Client: The target is dTDP-fucosamine acetyltransferase: MSARASIDLLAWESEFFGRRLGRVVFDDAAPRLTPSALTGFALVQAKVAAQATAQMDALSAIGFRPVEGEMDCCYTLPACAGGAPVAGAAALPAAEMRLAGEADISALRVLAAQTLVQSRFRAPWFSDEERQRFYAQWVENAVRGSFDHLCLVAQEPDDISGLVTLRDIGGHAARIGLLAVSPAARGRGTGKLLCRAALGWCRSRGFRQLWVATQTANLPALRLYLASGARVVHAAHWLYREPHDSI

The starting design is a 68-residue minibinder: METKKEKIERMIKAAEEFQKERLEFLKEEIKGKAASKKDYKKRVKEKKKEGKENIKIAKKKIKMFVNN

Structure prediction before any mutation:
């Protein structure tokens, strides 16, 4: 069985990793996807809804391999009584929470690189260095407000113990990009504190939804989000194909 | 329902609005720290340039991350 799809170039990821990366886009108007369509890419990625078994079988038949499962979760927020908030640093978090600044970037890059290890950016398709560099750049971008709009940090007397990044995705919805807790601070409720800070920021901004995704294998994160009031809304699988792989 | 194109446009608009609001927040911070009116204008100009670059980055990422 074959599927109708095209391959989109992932321009940003291709530039970042220095390889030509593509993504499958299923489209009934497209030609049937064949292995020859893949030869222009070093890696082709697909994200398939968990219930879309025909799409999954079609990709498997042409050599795509499973990478990880993903759960996308959503908090539904009640209408907030506040006015329009100021972007960037509108909500003041709890006393031990604060907005990250440029002086924090070096420490946050290390924290993100060390802790965000369960990822589709994994062997054999990506090296540990590539994954670490990707998440370090993501948190730096969040502090600078380029894609994720802000980074909140959990501050302890000597160290930053955790981070959470947030972005406005329009339509009264926001998304957590990254959430990381330092190994030294685990078991101390820092994950719950980060979720509460993210929800507080969303409420002060008048958001009605907060989205966060995690891997199906990351049960601690999933438990954290569910216990703090999120519900799972979407489940998906990531699959990859390297066109030069045998068999 | 919202099309993929409509979702991209909504997210780009949100990113643009965010950079405008971020600049106003940064202006207040700079006002408290600037040594002179010339220093204030220089710092604001730098942050405005950063905001334009941030919108370019956001547009590339939004177009790549929006799912069907």

Where does it sit?

Consultant: Its first helix lies against target residues R144, G145, H149 and D168 to G170. Its second meets the target's W12, E13, E15, S146 and F147. All structures and binding effects here are computed predictions, not measurements.

Client: Suppose I introduce R22M/F65K. What happens to binding?

Consultant: Predicted binding decreases. In the starting design, R22 on helix 1 hydrogen-bonds to the backbone of target R144, and F65 on helix 2 rests against target F147. Methionine cannot make that bond, and lysine replaces an aromatic face with a charge. Either could matter, but the variant has no reliable placement to inspect.

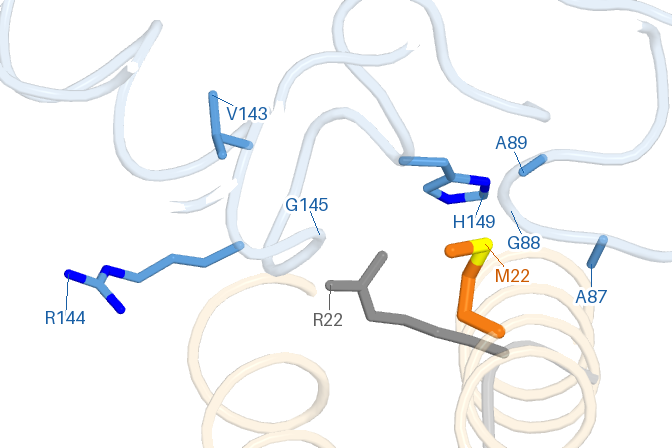
R22M is overlaid on the earlier pose near target R144, G145 and H149, with the old side chain gray, the new orange and target residues blue. Throughout, dashed lines are the polar contacts of just the one model drawn; the description keeps to bonds found in a majority of the models.

Client: Were the binder to carry K4L/R10Y/M11L, how would it fare?

Consultant: Likely on par with the current lead, still the starting design. On helix 1, L4 loses a marginal contact, Y10 trades hydrogen bonds to the target's I169 and G170 backbone for one to D168, and L11 still meets target I169. The binder shifts, and contacts gained and lost may cancel.

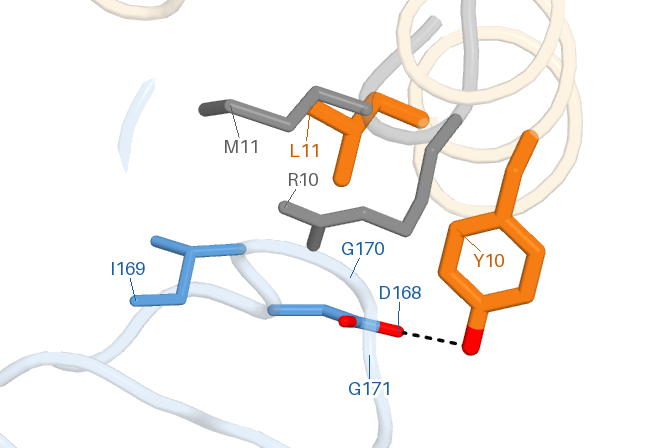
R10Y and M11L are shown beside target D168, I169 and G170.

Client: Is the A15M/Q19E/F65Y variant a stronger binder?

Consultant: No, it is predicted to be weaker. Binder A15 only grazes target H149, while Q19 hydrogen-bonds to the backbone of target G145. Methionine adds bulk, glutamate lacks glutamine's hydrogen-bond donor, and tyrosine adds a hydroxyl to the ring facing target F147. With no dependable pose, the cause stays open.

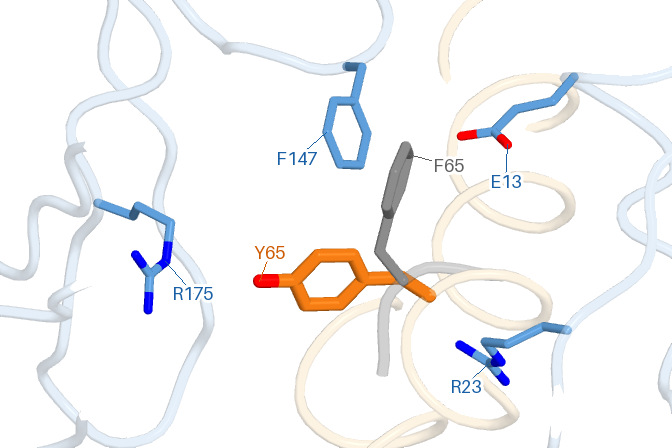
F65Y is overlaid on the earlier pose near target E13, F147 and R175.

Client: Judge the R10S/R22D/K63H variant: does binding drop?

Consultant: Yes, modelled binding drops. Both binder arginines reach target backbone, at I169, G170 and R144, whereas K63 only brushes target R23. The new placement is uncertain, but serine and aspartate are probably too short to keep those bonds.

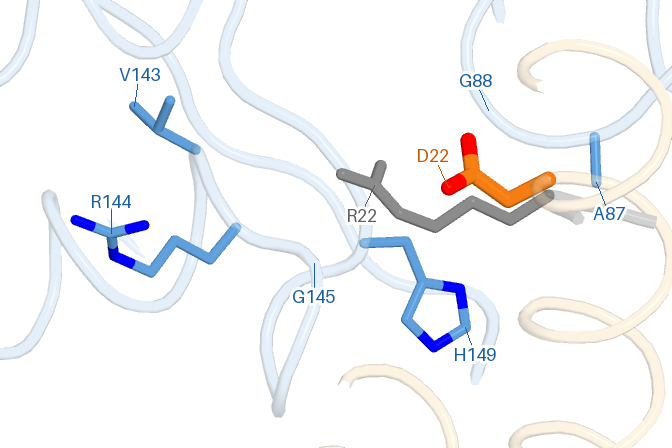
R22D is overlaid on the earlier pose near target V143, R144 and G145.

Client: If the current lead acquires K61V, which way would binding move?

Consultant: Downward, most likely. K61 on helix 2 lies against target W12 and F147, presumably using its long carbon chain. Valine is shorter and less suited to a helix, which may explain the loss, though its own contacts cannot be assigned.

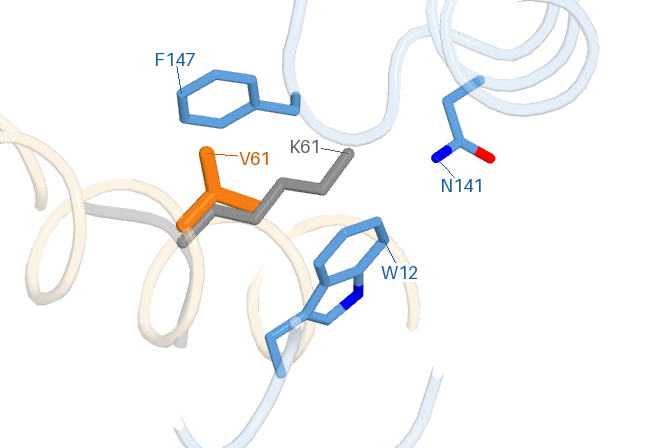
K61V is overlaid on the earlier pose beside target W12 and F147.

Client: What happens to binding if I introduce K4E?

Consultant: Predicted binding increases, making this the current lead. K4 on helix 1 hardly reaches the target, but E4 forms a salt bridge with target R23, apparently outweighing repulsion from nearby target D8. Elsewhere, binder K63 pairs with D8, and the tail's backbone bonds to target K47 and R175, although two other hydrogen bonds disappear.

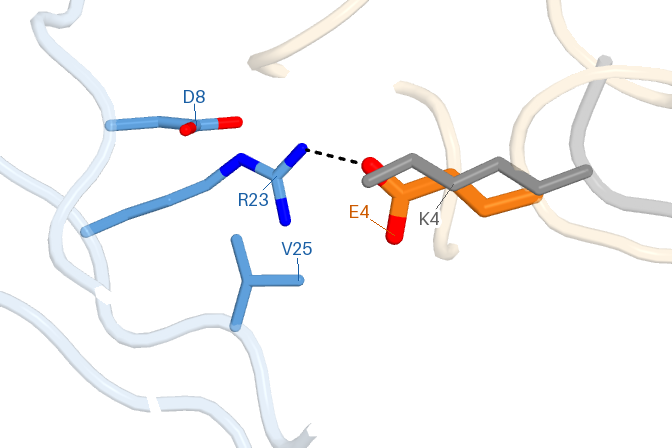
K4E is shown with target D8, R23 and V25.

Client: How would A14D/A58I/M64R fare against that lead?

Consultant: Likely far worse, with no trustworthy pose. Binder A14 touches target D168, so aspartate could be repelled. Binder A58 meets target F147, and M64 nestles against target E13, F121 and F134, where arginine would bring charge to a largely aromatic patch. These effects cannot be separated.

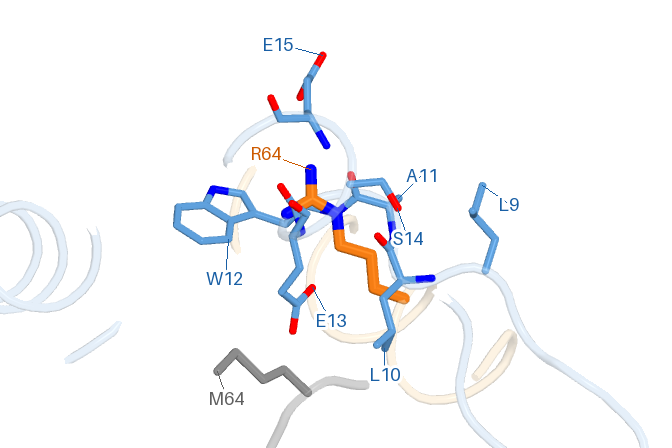
M64R is overlaid on the earlier pose near target W12, E13 and E15.

Client: Does F18P/Q19K/F65Y make a stronger binder?

Consultant: No, a far weaker one is predicted, and its placement is unresolved. In the lead, F18 covers target G145 and H149, Q19 bonds to G145, and F65 meets target W138, F147 and R167. Proline removes a ring and may disrupt helix 1, but the added charge and hydroxyl are suspects too.

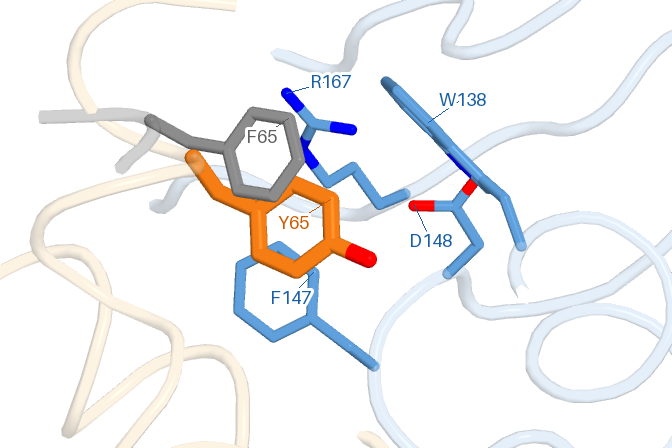
F65Y is shown among target W138, F147 and R167.

Client: Judge K61M/N68I: does binding drop?

Consultant: No, computed binding climbs, and this becomes the current lead. M61 keeps the contacts with target W12 and F147, offering length without charge, which plausibly suits those rings. In the tail, I68 gives up hydrogen bonds to target K47, E70 and R175, while binder A14 and I57 gain packing. Neither substitution can be credited alone.

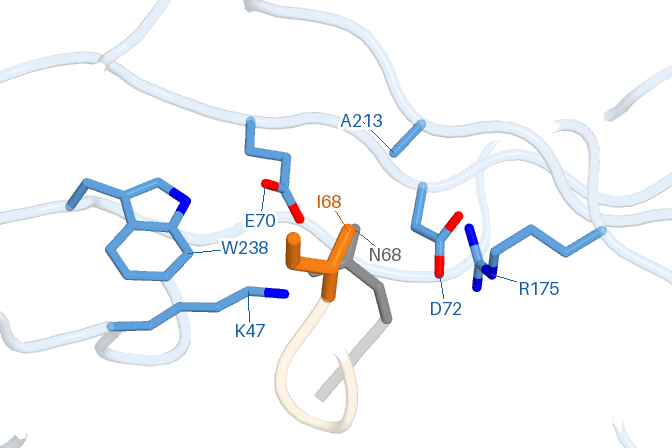
N68I is shown near target K47, E70 and R175.

Client: If this lead acquires M61V, where would binding go?

Consultant: Sharply downward, most likely. Valine still touches target W12 and F147, so the contacts do not explain the fall. It may fill the space less well in this setting, consistent with K61V.

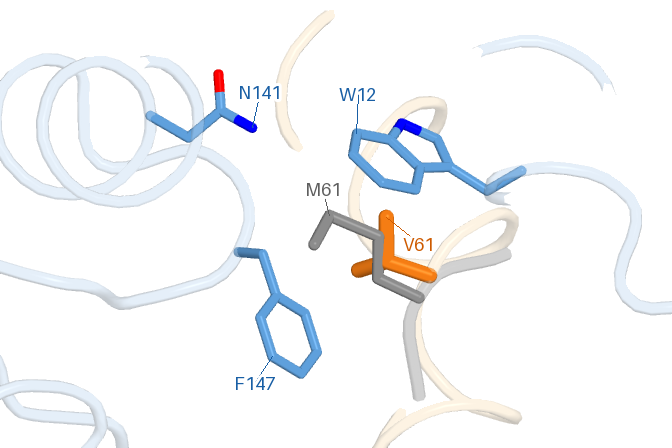
M61V is shown beside target W12, N141 and F147.

Client: Say I introduce N67F. What happens?

Consultant: Predicted binding stays put, and the lead is unchanged. The tail's N67 bonds through its backbone to target K47, whereas F67 leans against target R23, K47 and W238. The new packing may simply offset the lost bond.

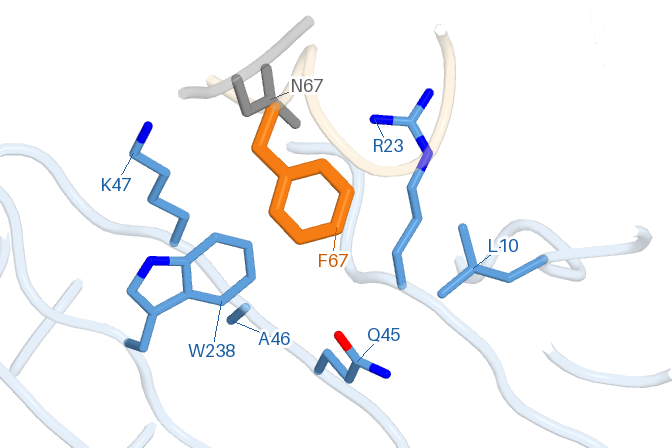
N67F is shown with target R23, K47 and W238.

Client: Were the binder to carry A58W/M61V/I68D, how would it compare?

Consultant: Likely better, and all three substitutions pass into the current lead. A58 on helix 2 only skims the target, but W58 lies against target F147 and R167, both good partners for a broad ring. D68 contacts target R175, a compatible charge, though no salt bridge appears. V61 still meets target W12 and F147. Since M61V alone hurts, one or both companions probably compensate.

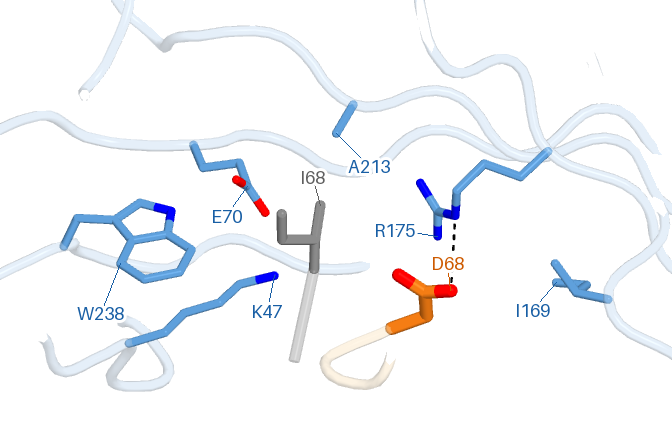
I68D is shown near target K47, E70 and R175.

Client: Is the F18L/M64V variant stronger?

Consultant: No, it is expected to be much weaker. Binder F18 rests on target H149, and M64 on target E13 and F134. Both replacements are hydrophobic but smaller, suggesting that reach or shape matters, although no reliable pose confirms this.

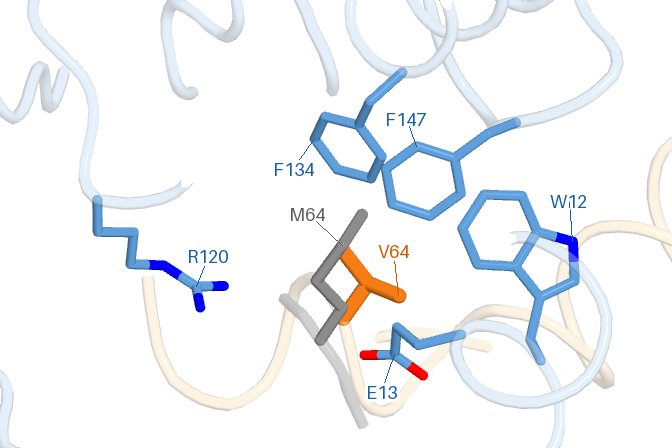
M64V is shown among target W12, E13 and F134.

Client: Judge R10E/V61I/N67D: does binding drop?

Consultant: Yes, it drops steeply in the prediction. Binder E10 bonds to the backbone of target G171 instead of I169, and I61 keeps the same aromatic partners. D67 exchanges a bond to target K47 for a salt bridge with target R175, but approaches the target's acidic D72. Repulsion may contribute, yet these contacts hardly explain so large a loss.

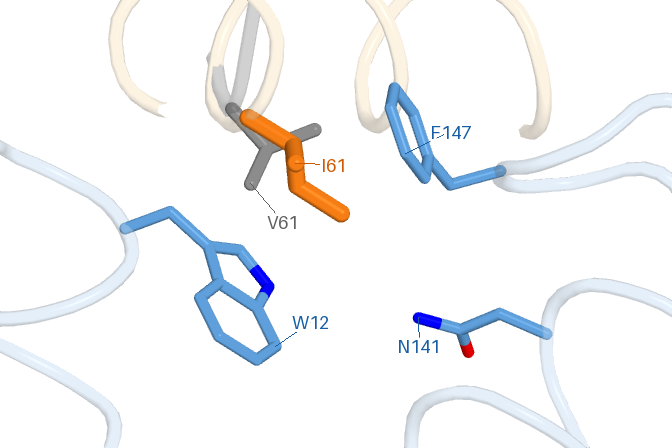
V61I is shown beside target W12, N141 and F147.

Client: With F18H/N54Q/I57F, which direction would binding move?

Consultant: Far downward, most likely. The lead's N54 bonds to the backbone of target R144, and its I57 fits against target S146 and F147. Larger residues may crowd that loop, while H18 offers target H149 a more polar ring. This is inference, as the variant cannot be placed confidently.

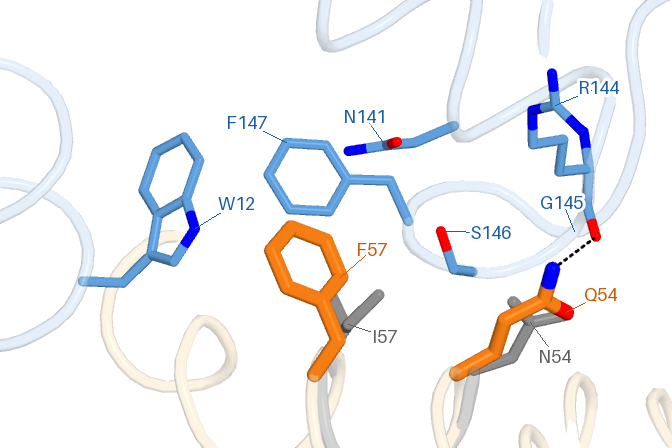
I57F and N54Q are overlaid on the earlier pose along target R144 to F147.

Client: What happens if I introduce E50Y?

Consultant: Predicted binding decreases greatly. E50 on helix 2 sits near target E102, so removing its charge might look helpful, but tyrosine finds no lasting target contact. The interface does not explain the size of the loss. Perhaps E50 supports the binder's own lysine-rich helix.

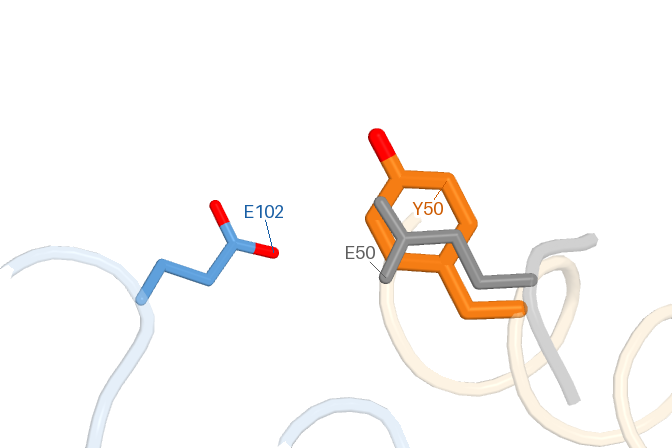
E50Y is shown with target E102.

Client: How would F18L/K63R/V66E fare against the current lead?

Consultant: Likely far worse, without a credible pose. L18 removes the ring facing target H149. Binder K63 pairs with target D8 beside target R23, where arginine might fit less easily, and E66 adds charge where valine scarcely reaches R23. F18L recurs in losing variants but is never isolated.

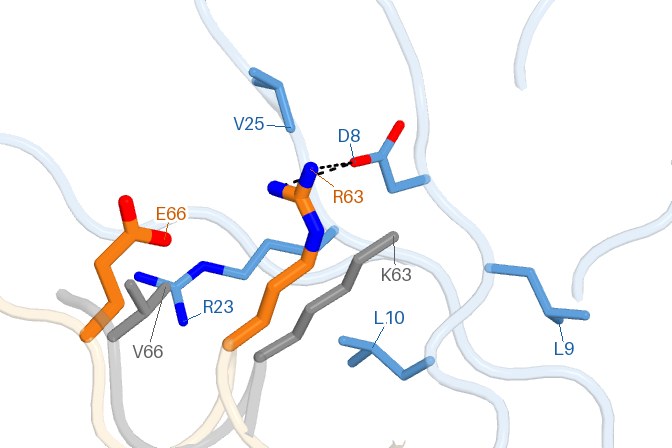
K63R and V66E are overlaid on the earlier pose near target D8 and R23.

Client: Which design is best overall?

Consultant: The A58W/M61V/I68D variant, predicted to bind far better than the start, with a confidently modelled interface. Its net substitutions are K4E/A58W/K61V/N68D: METEKEKIERMIKAAEEFQKERLEFLKEEIKGKAASKKDYKKRVKEKKKEGKENIKIWKKVIKMFVND

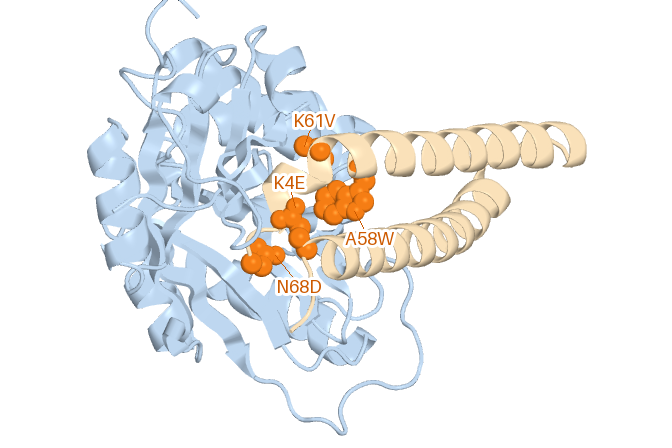
The final complex shows the target in pale blue and the binder in pale orange, with side chains that differ from the start as orange spheres.

Client: So what does this target want from a binder?

Consultant: The predictions favor a hydrophobic face on helix 2, with I57, W58, V61, M64 and F65 covering the target's aromatic W12, F134, W138 and F147. Position 61 depends on context: valine loses to longer side chains on its own and succeeds only alongside W58 and D68.

Around that face, they favor keeping hydrogen-bond donors at binder positions 10, 19, 22 and 54 for the target's backbone, small A14 and aromatic F18, though this evidence comes from combined substitutions. Complementary charges complete the interface. Binder E4 with target R23 is the best supported, joined by binder E21, K47, K60 and K63 pairing with target R205, E102, E15 and D8, respectively.

The predictions disfavor tyrosine at 50, and combinations that shrink 18 or 64 or put charge at 14, 19, 64 or 65. Extra contacts alone, as with F67, do not guarantee better predicted binding.